# Reading an Interface: A Binder for a VRR-NUC Domain-Containing Protein

Target, a VRR-NUC domain-containing protein from Candidatus Magasanikbacteria: MRPKSLKEKQIRQQVISYIKMKGYFWWYNLQGLGCFLGLPDIFLLCKGQLLGIEFKTEKGMQSDMQKNFEQLFGEHGGLYYVVRKLEDFLEIEKIFNYKIWRKSSISKSTS

Starting binder, a minibinder: SKDEKALRKSFKKFSKKQLKQMVDFFKPMLKYITGNIVKALILFLLPQMKNPELNDFIEEVKKAKPKQPKEQMKMMVKILKEILAE

A model of the two together, with the target as the first chain:
């Protein structure tokens, strides 16, 4: 029995394939352990930032335990994203690009 | 120690495959992420093991100073590896 839809599995596989092609450091969270609920599907480590990524279909909703993780993780400096299509991850990748953040820092210092 | 005994009791109920997955999950965090995030992960995961003997350890983690969560996770990984070696 599948806990997630075939469409969600396809989105996850597509995005993870992209992540692998880019050579990012990532790993699956504790899969197959029935006692640990609410973790995102993967962690991704980029430039010292730990990203939790949860894959959902367009209509997919976070469970209460996933929302609890998101809140706790964010309070402690983690970043959490729900990804519904490859384009969502590409936007995250763009935000997380250090060159883009450097340009923003220059703009911030105009005062 | 009391914390080590409680952790060992809780971890021994998992299969060796599951314990290996836990080591692979936790070990990168010792190297690459902040103690604050490590603290969040411990506080999210350990209560789900439903072992009252862990309550004191969980309270220690809640009160931990910035460097302590990594030492606490290091102890968890050590115990996982010891059980795997048995």
């Amino acid at each position: 029995m599948r806990p997630k839809s075939l469409k969600e599995k396809q989105i996850r596989q597509q995005v993870i394939s992209y992540i692998k092609m880019k050579g990012y450091f990532w790993w699956y969270n504790l899969q197959g352990l029935g006692c640990f609920l609410g973790l995102p599907d993967i962690f991704l480590l980029c430039k010292g930032q730990l990203l939790g990524i949860e894959f959902k279909t367009e209509k997919g909703m976070q469970s209460d335990m996933q929302k609890n993780f998101e809140q706790l993780f964010g309070e402690h400096g983690g970043l959490y994203y729900v990804v519904r299509k490859l384009e969502d991850f590409l936007e995250i990748e763009k935000i997380f690009n250090y060159k883009i953040w450097r340009k923003s820092s220059i703009s911030k210092s105009t005062s | 120690s009391k914390d080590e005994k409680a952790l060992r009791k809780s971890f021994k109920k998992f299969s060796k495959k599951q314990l290996k997955q836990m080591v692979d999950f936790f070990k990168p965090m010792l190297k690459y992420i902040t103690g604050n995030i490590v603290k969040a992960l411990i506080l999210f995961l350990l209560p789900q093991m439903k072992n009252p003997e862990l309550n004191d350890f969980i309270e220690e983690v809640k009160k931990a100073k910035p460097k302590q969560p990594k030492e606490q996770m290091k102890m968890m990984v050590k115990i996982l590896k010891e059980i795997l070696a048995e």

No binding measurement supports what follows: the structures and the verdicts on each design are all model predictions.

## 1. F25I/I37M

What happens when two hydrophobic residues of the binder are exchanged for other hydrophobic ones? In the starting design, F25 on helix 2 lies against the target's W27, N29, L30, L39 and F43. I37 on helix 3 touches the target's L50, F73 and G77.

The pair scores far below the starting design, which stays the running best. The model finds no placement it trusts, so new contacts can't be read. One plausible reason is that isoleucine lacks the flat aromatic ring that F25 offers to W27 and F43, but I37M may share the blame.

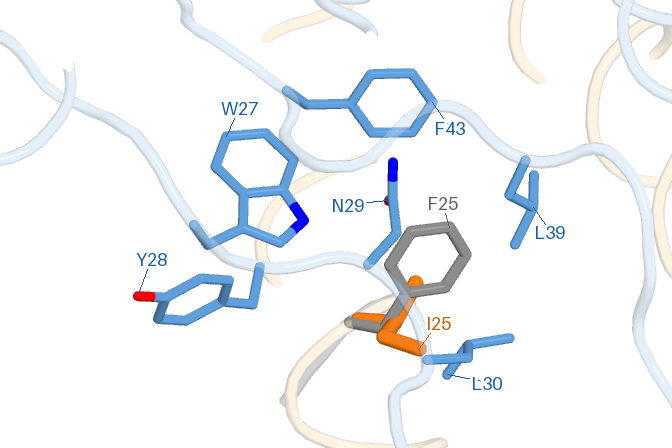
Close-up of F25I, laid onto the earlier design's pose, near the target's W27, N29, L30, L39 and F43; the old side chain is gray, the new one orange and the target blue. Each close-up shows one of several predicted models, with close polar atoms joined by dashes; the description keeps to bonds found in a majority of the models.

## 2. Q18N/L43Y/L45V

Can this helix pair take a shorter amide, a new aromatic and a trimmed hydrophobe together? Q18 on helix 2 touches the target's L33. On helix 3, L45 rests against F36 and L39, while L43 makes no steady contact with the target.

The triple is expected to hurt binding badly, and none of it is kept. Its predicted pose is too uncertain to show what replaced the old contacts. L45V does remove hydrophobic bulk facing F36 and L39, which may matter, though the three mutations can't be told apart.

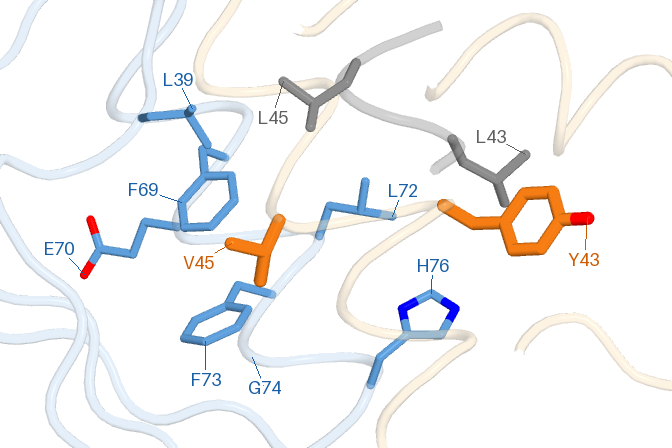
Close-up of L45V and L43Y, laid onto the earlier design's pose, near the target's L39, F69, L72 and F73.

## 3. F25M/I37A

Does a flexible methionine serve at position 25 if position 37 shrinks to alanine? The old residues are those of the first step: F25 among W27, N29, L30, L39 and F43, and I37 against L50, F73 and G77.

By the model, this design is much less likely to bind, so the running best is unchanged. This time the contacts are visible: M25 keeps only W27, and A37 makes no more than a glancing contact with H76. Both positions lose hydrophobic contact, a likely reason for the drop, but the step doesn't say which loss counts more.

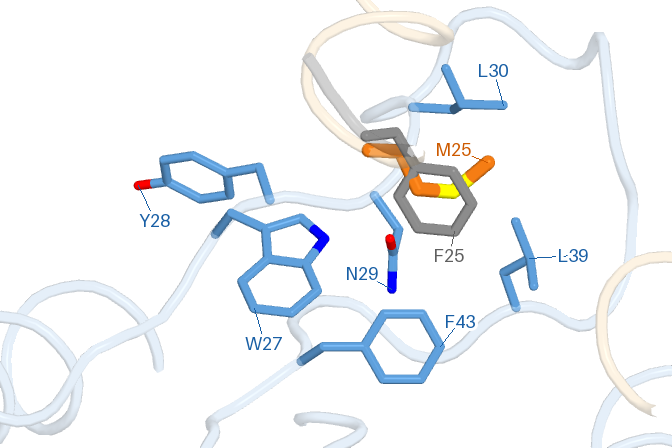
Close-up of F25M near the target's W27, N29, L30, L39 and F43.

## 4. F14M/I37V/F44S

How much does the design depend on F44? This helix 3 residue has the widest set of contacts in the starting interface: L37, G38, L39, M65, N68, F69 and L72. It becomes serine here, while F14, in a loop against L33 and C35, becomes methionine, and I37, against L50, F73 and G77, becomes valine.

The combination is predicted to be severely damaging and is dropped. No reliable pose emerges. Serine is small and polar, a poor substitute for a large aromatic ring among hydrophobic residues, so F44S is a natural suspect, though not an isolated one.

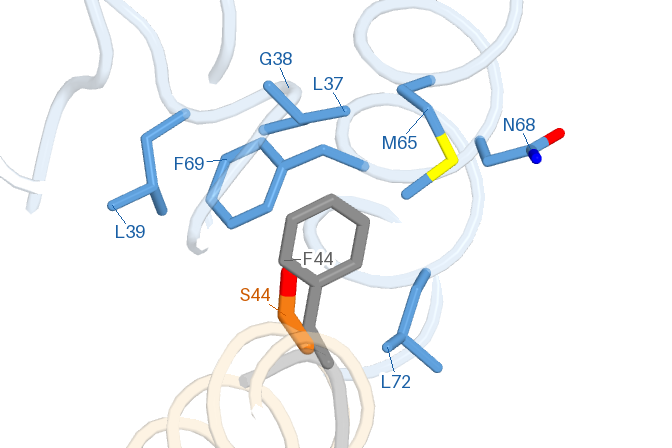
Close-up of F44S, laid onto the earlier design's pose, near the target's L37, L39, M65, F69 and L72.

## 5. M22A/M29L/F44L

What if position 44 stays hydrophobic, as leucine, while two helix 2 methionines also change? M22 touches the target's L33 and F36, M29 touches W27 and F43, and F44 has the broad set of contacts just described.

The triple is expected to be a far weaker binder, and the starting design remains the running best. The model again offers no dependable arrangement. All three residues meet hydrophobic parts of the target, and M22A and F44L both give up bulk there. That may explain the result, without showing which change dominates.

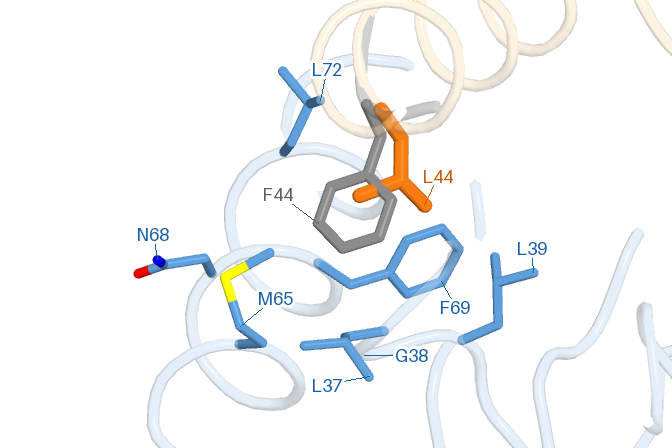
Close-up of F44L, laid onto the earlier design's pose, near the target's L37, L39, M65, F69 and L72.

## 6. I33V/I37E/A40D

Would acidic side chains suit helix 3? I37 faces L50, F73 and G77, and A40 sits against L72 and H76. They become glutamate and aspartate, while I33, a loop residue touching L50, becomes valine.

The design scores far below the running best, and nothing is carried forward. Its modelled pose is not trustworthy. The likely problem is charge: two acids are placed where the old residues met mostly hydrophobic side chains. I33V is a much milder change, but its share is not separated.

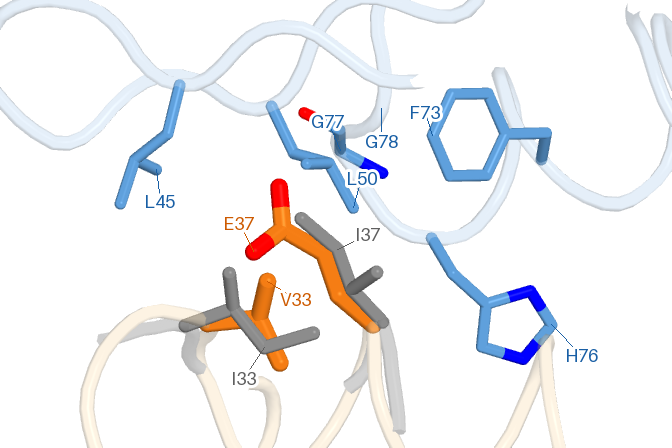
Close-up of I37E and I33V, laid onto the earlier design's pose, near the target's L45, L50, F73 and H76.

## 7. F14Y/N36G

Can F14 gain a hydroxyl while N36 loses its side chain? F14 touches L33 and C35 of the target. N36, on helix 3, touches H76.

The pair is predicted to be strongly damaging, so both positions revert. With no confident placement to inspect, the contacts don't explain why. Tyrosine keeps the aromatic ring, and N36 had only one contact to lose, so neither mutation stands out as the culprit.

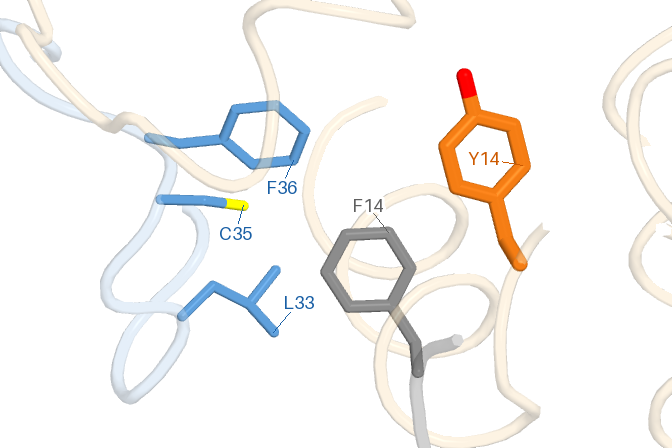
Close-up of F14Y, laid onto the earlier design's pose, near the target's L33, C35 and F36.

## 8. P28K/I33G/I37K

After acids, what about lysines? P28 on helix 2 touches the target's F25 and W27, and I37 touches L50, F73 and G77; both become lysine. I33, against L50, becomes glycine.

This version is much less likely to bind, by the model, and the starting design stands. Its pose can't be read with confidence. A positive charge at position 37, among L50 and F73, is a reasonable suspect, in line with the glutamate tried there. The other two mutations remain possible contributors.

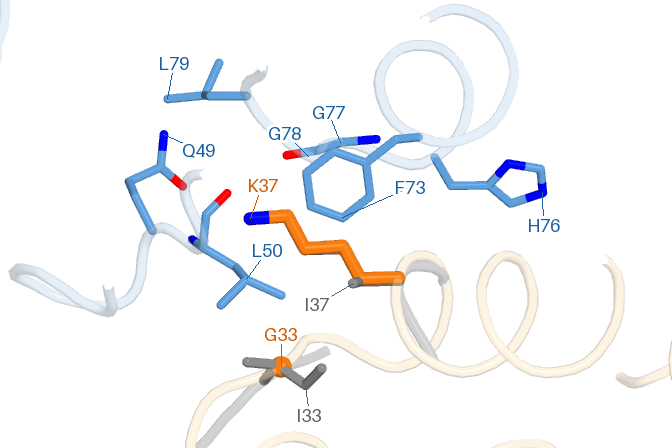
Close-up of I37K and I33G, laid onto the earlier design's pose, near the target's L50, F73 and H76.

## 9. P28K/N36G/I37A

What if K28 returns with two small residues on helix 3? P28 starts against F25 and W27, N36 against H76, and I37 against L50, F73 and G77.

The triple scores above the starting design and becomes the running best, so K28, G36 and A37 are carried forward. K28 keeps W27, A37 now touches H76, and Y32 gains W27. Other contacts disappear: I33 with L50, L41 with F69, and F44 with L39. The gain therefore isn't a matter of more contacts. Perhaps lysine's long chain lies well along the tryptophan, but the credit belongs to the set.

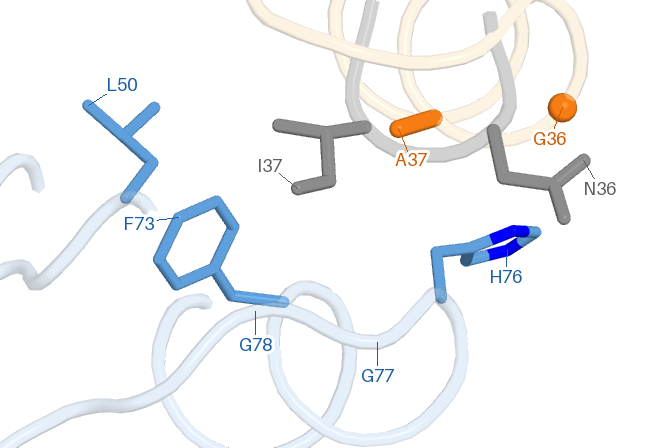
Close-up of I37A and N36G near the target's L50, F73, H76 and G77.

## 10. F14Y/F25M/E59K

How does the new running best take two interface mutations and one distant charge swap? F14 touches L33 and C35, F25 touches N29, L30, L39 and F43, and E59 on helix 4 has no steady target contact.

The triple is expected to hurt a great deal, and it is not kept. Y14 retains only C35 and M25 only L30, while K59 still makes no steady contact. The shrunken footprint at position 25 offers a likely reason, though a formal split needs another comparison.

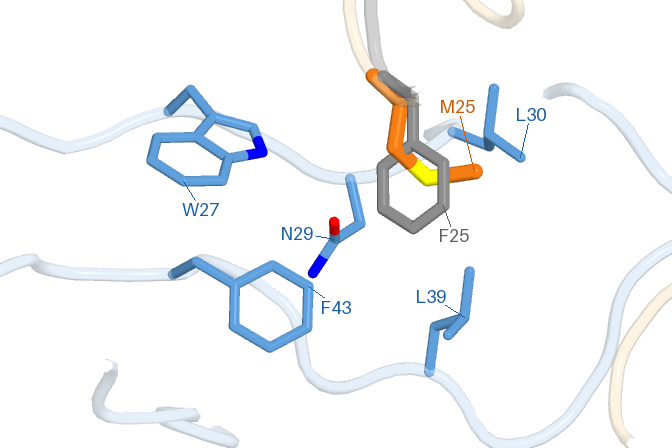
Close-up of F25M near the target's W27, N29, L30, L39 and F43.

## 11. F14Y/F25M

Is E59K needed for that result? The same two interface mutations are now made without it, starting again from F14 against L33 and C35, and F25 against N29, L30, L39 and F43.

The pair is still predicted to be a far weaker binder, and the running best holds. E59K is therefore not required for the drop. Once more Y14 keeps C35 and M25 keeps L30, while M29 loses both W27 and F43. Some contacts return elsewhere, including F44 with L39, but they don't rescue the design. Losing the ring at position 25 remains a plausible cause.

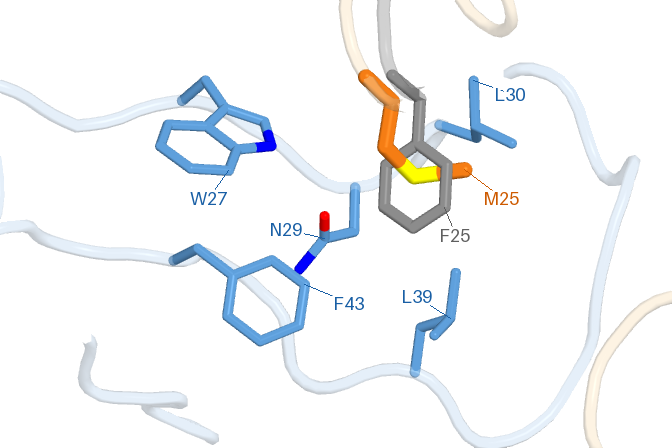
Close-up of F25M near the target's W27, N29, L30, L39 and F43.

## 12. F14L/A40E/F44I

Can aliphatic side chains replace two aromatics while A40 becomes acidic? F14 touches L33 and C35, A40 touches L72 and H76, and F44 still reaches G38, M65, N68, F69 and L72.

By the model, the design falls far below the running best, which is unchanged. No reliable new contacts can be listed. Putting a charged glutamate beside L72 may be costly, and losing two aromatic rings may add to that; the step doesn't divide the effect.

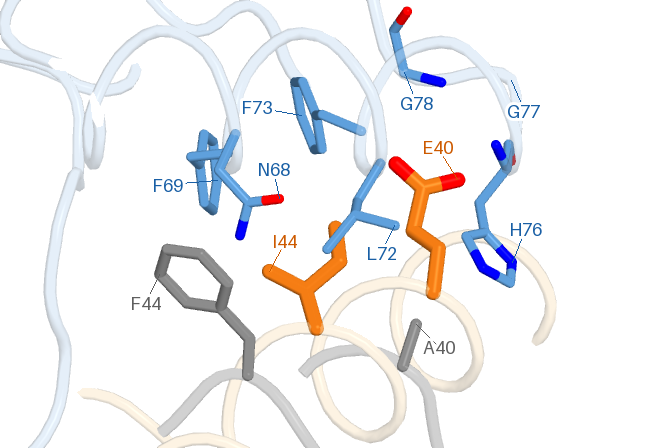
Close-up of F44I and A40E near the target's N68, F69, L72, F73 and H76.

## 13. I33G/A85S

Does the loop need a side chain at position 33? In the running best, I33 only grazes L50. A85, on helix 5, has no steady contact with the target.

The pair is predicted to be advantageous, and G33 and S85 join the running best. G33 still just grazes L50, and S85 stays clear of the target. Around them, F14 gains F36, M29 exchanges W27 for L50, and A37 exchanges H76 for F73. I33 had little contact to lose, which fits the result, but doesn't prove that I33G brings the gain.

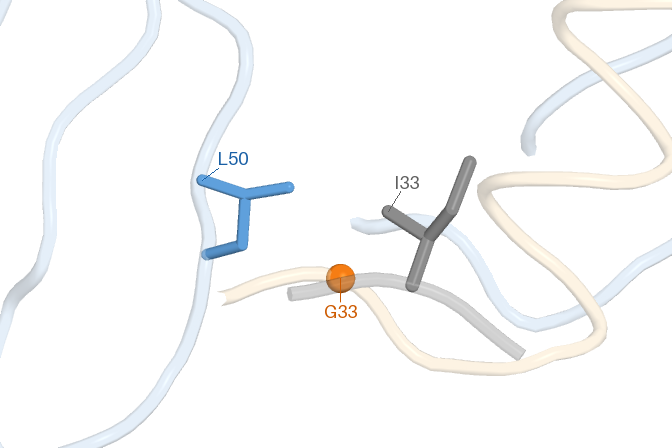
Close-up of I33G near the target's L50.

## 14. G33Y/A37E

What if those two small residues become large and acidic? G33 grazes L50, and A37 touches F73.

The change is expected to be heavily damaging, so both small residues stay. Neither Y33 nor E37 makes steady contact, and the binder settles into a different predicted pose. A charged side chain is a poor match for F73, which may contribute, as may the bulk of tyrosine in the loop.

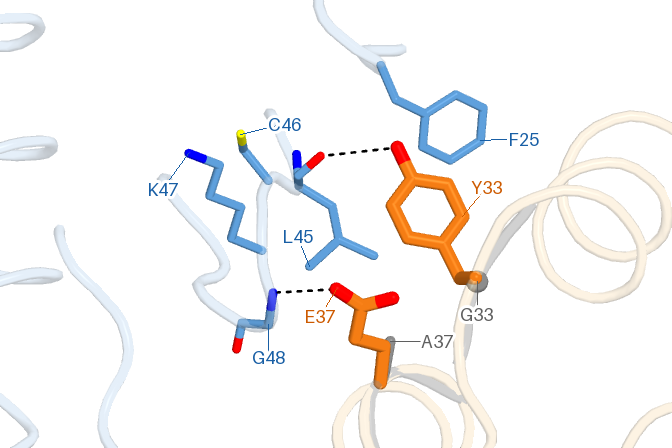
Close-up of G33Y and A37E, with the old binder laid onto the new pose, near the target's F25, L45, C46 and K47.

## 15. F14Y/Q21A/E71K

Can Y14 work in this altered background? F14 touches C35 and F36, and Q21 on helix 2 touches L33. They change along with E71 on helix 5, which has no steady target contact.

The triple is more likely to bind, by the model, and Y14, A21 and K71 enter the running best. Y14 holds C35, and A21 only grazes L30 and L33. Nearby, K17 gains L33, M22 gains C35, and the side chain of Q18 hydrogen-bonds to the backbone of L33. Keeping an aromatic ring at position 14 may help Y14 fit, but the improvement belongs to all three mutations.

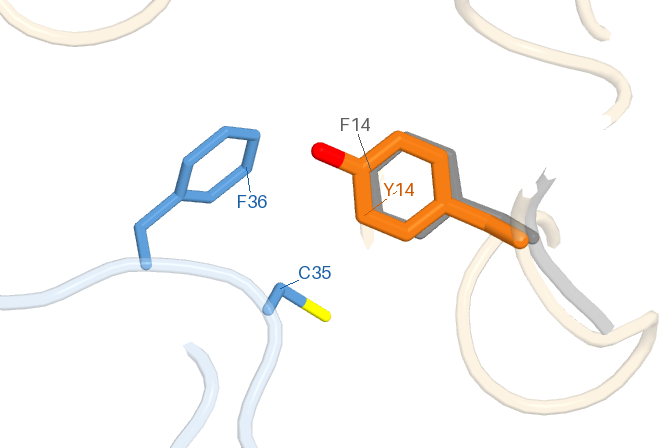
Close-up of F14Y near the target's C35 and F36.

## 16. A21R/F25M/K39L

Would a longer side chain at 21, methionine at 25 and a hydrophobe at 39 improve this surface? A21 grazes L30 and L33, F25 touches W27, N29, L30, L39 and F43, and K39 on helix 3 touches H76.

The design scores far below the running best, and all three mutations are dropped. R21 does make firmer contact with L33, and L39 keeps H76. However, M25 loses W27 and F43, and M22 loses C35. The missing aromatic partners of F25 are the likeliest explanation, though not an isolated one.

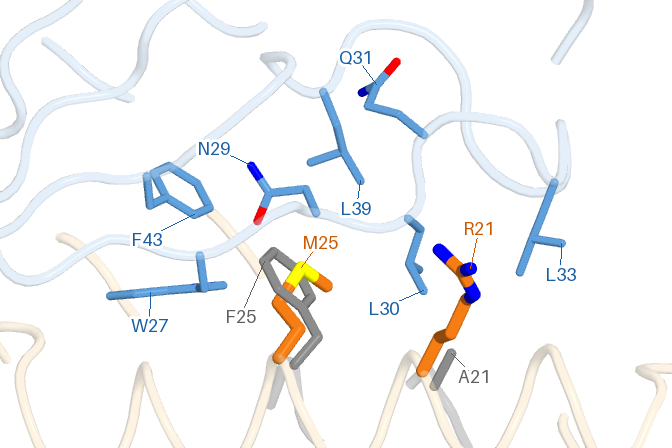
Close-up of F25M and A21R near the target's W27, N29, L30, L33 and F43.

## What this target wants from a binder

The overall best design is the one reached with F14Y/Q21A/E71K, and it is predicted to be a far stronger binder than the start: SKDEKALRKSFKKYSKKQLKAMVDFFKKMLKYGTGGAVKALILFLLPQMKNPELNDFIEEVKKAKPKQPKKQMKMMVKILKEILSE

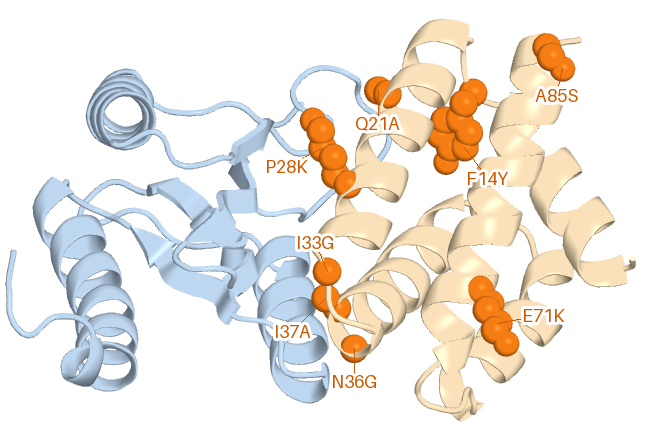
The whole final complex, with the target pale blue, the binder pale orange and the side chains that differ from the start shown as orange spheres.

The predictions favor a broad hydrophobic surface on helices 2 and 3. Position 25 wants phenylalanine, facing W27, N29, L30, L39 and F43: isoleucine failed once and methionine four times, with varied partners. Position 44 also seems to want phenylalanine, against the stretch from L37 to L39 and the helix residues M65, N68, F69 and L72. Serine, leucine and isoleucine all appeared in losing sets, though never alone.

Small residues suit the region near L50, F73 and H76. Alanine at 37 and glycine at 33 and 36 belong to the best design, and A40 is best left small and uncharged. Acids at 37 or 40, and lysine at 37, appeared only in losing designs.

At the edges, polarity is acceptable. K28 meets W27, Y14 meets C35, and the side chains of Q18 and Q48 hydrogen-bond to the backbones of L33 and L37. M22 and M29 add hydrophobic contact, and their only replacements came in a losing set.

Context matters too: F14Y and N36G lost together at first, yet each later joined a winning set. What to avoid, on these predictions, is trimming the two key phenylalanines or placing charge against the hydrophobic center.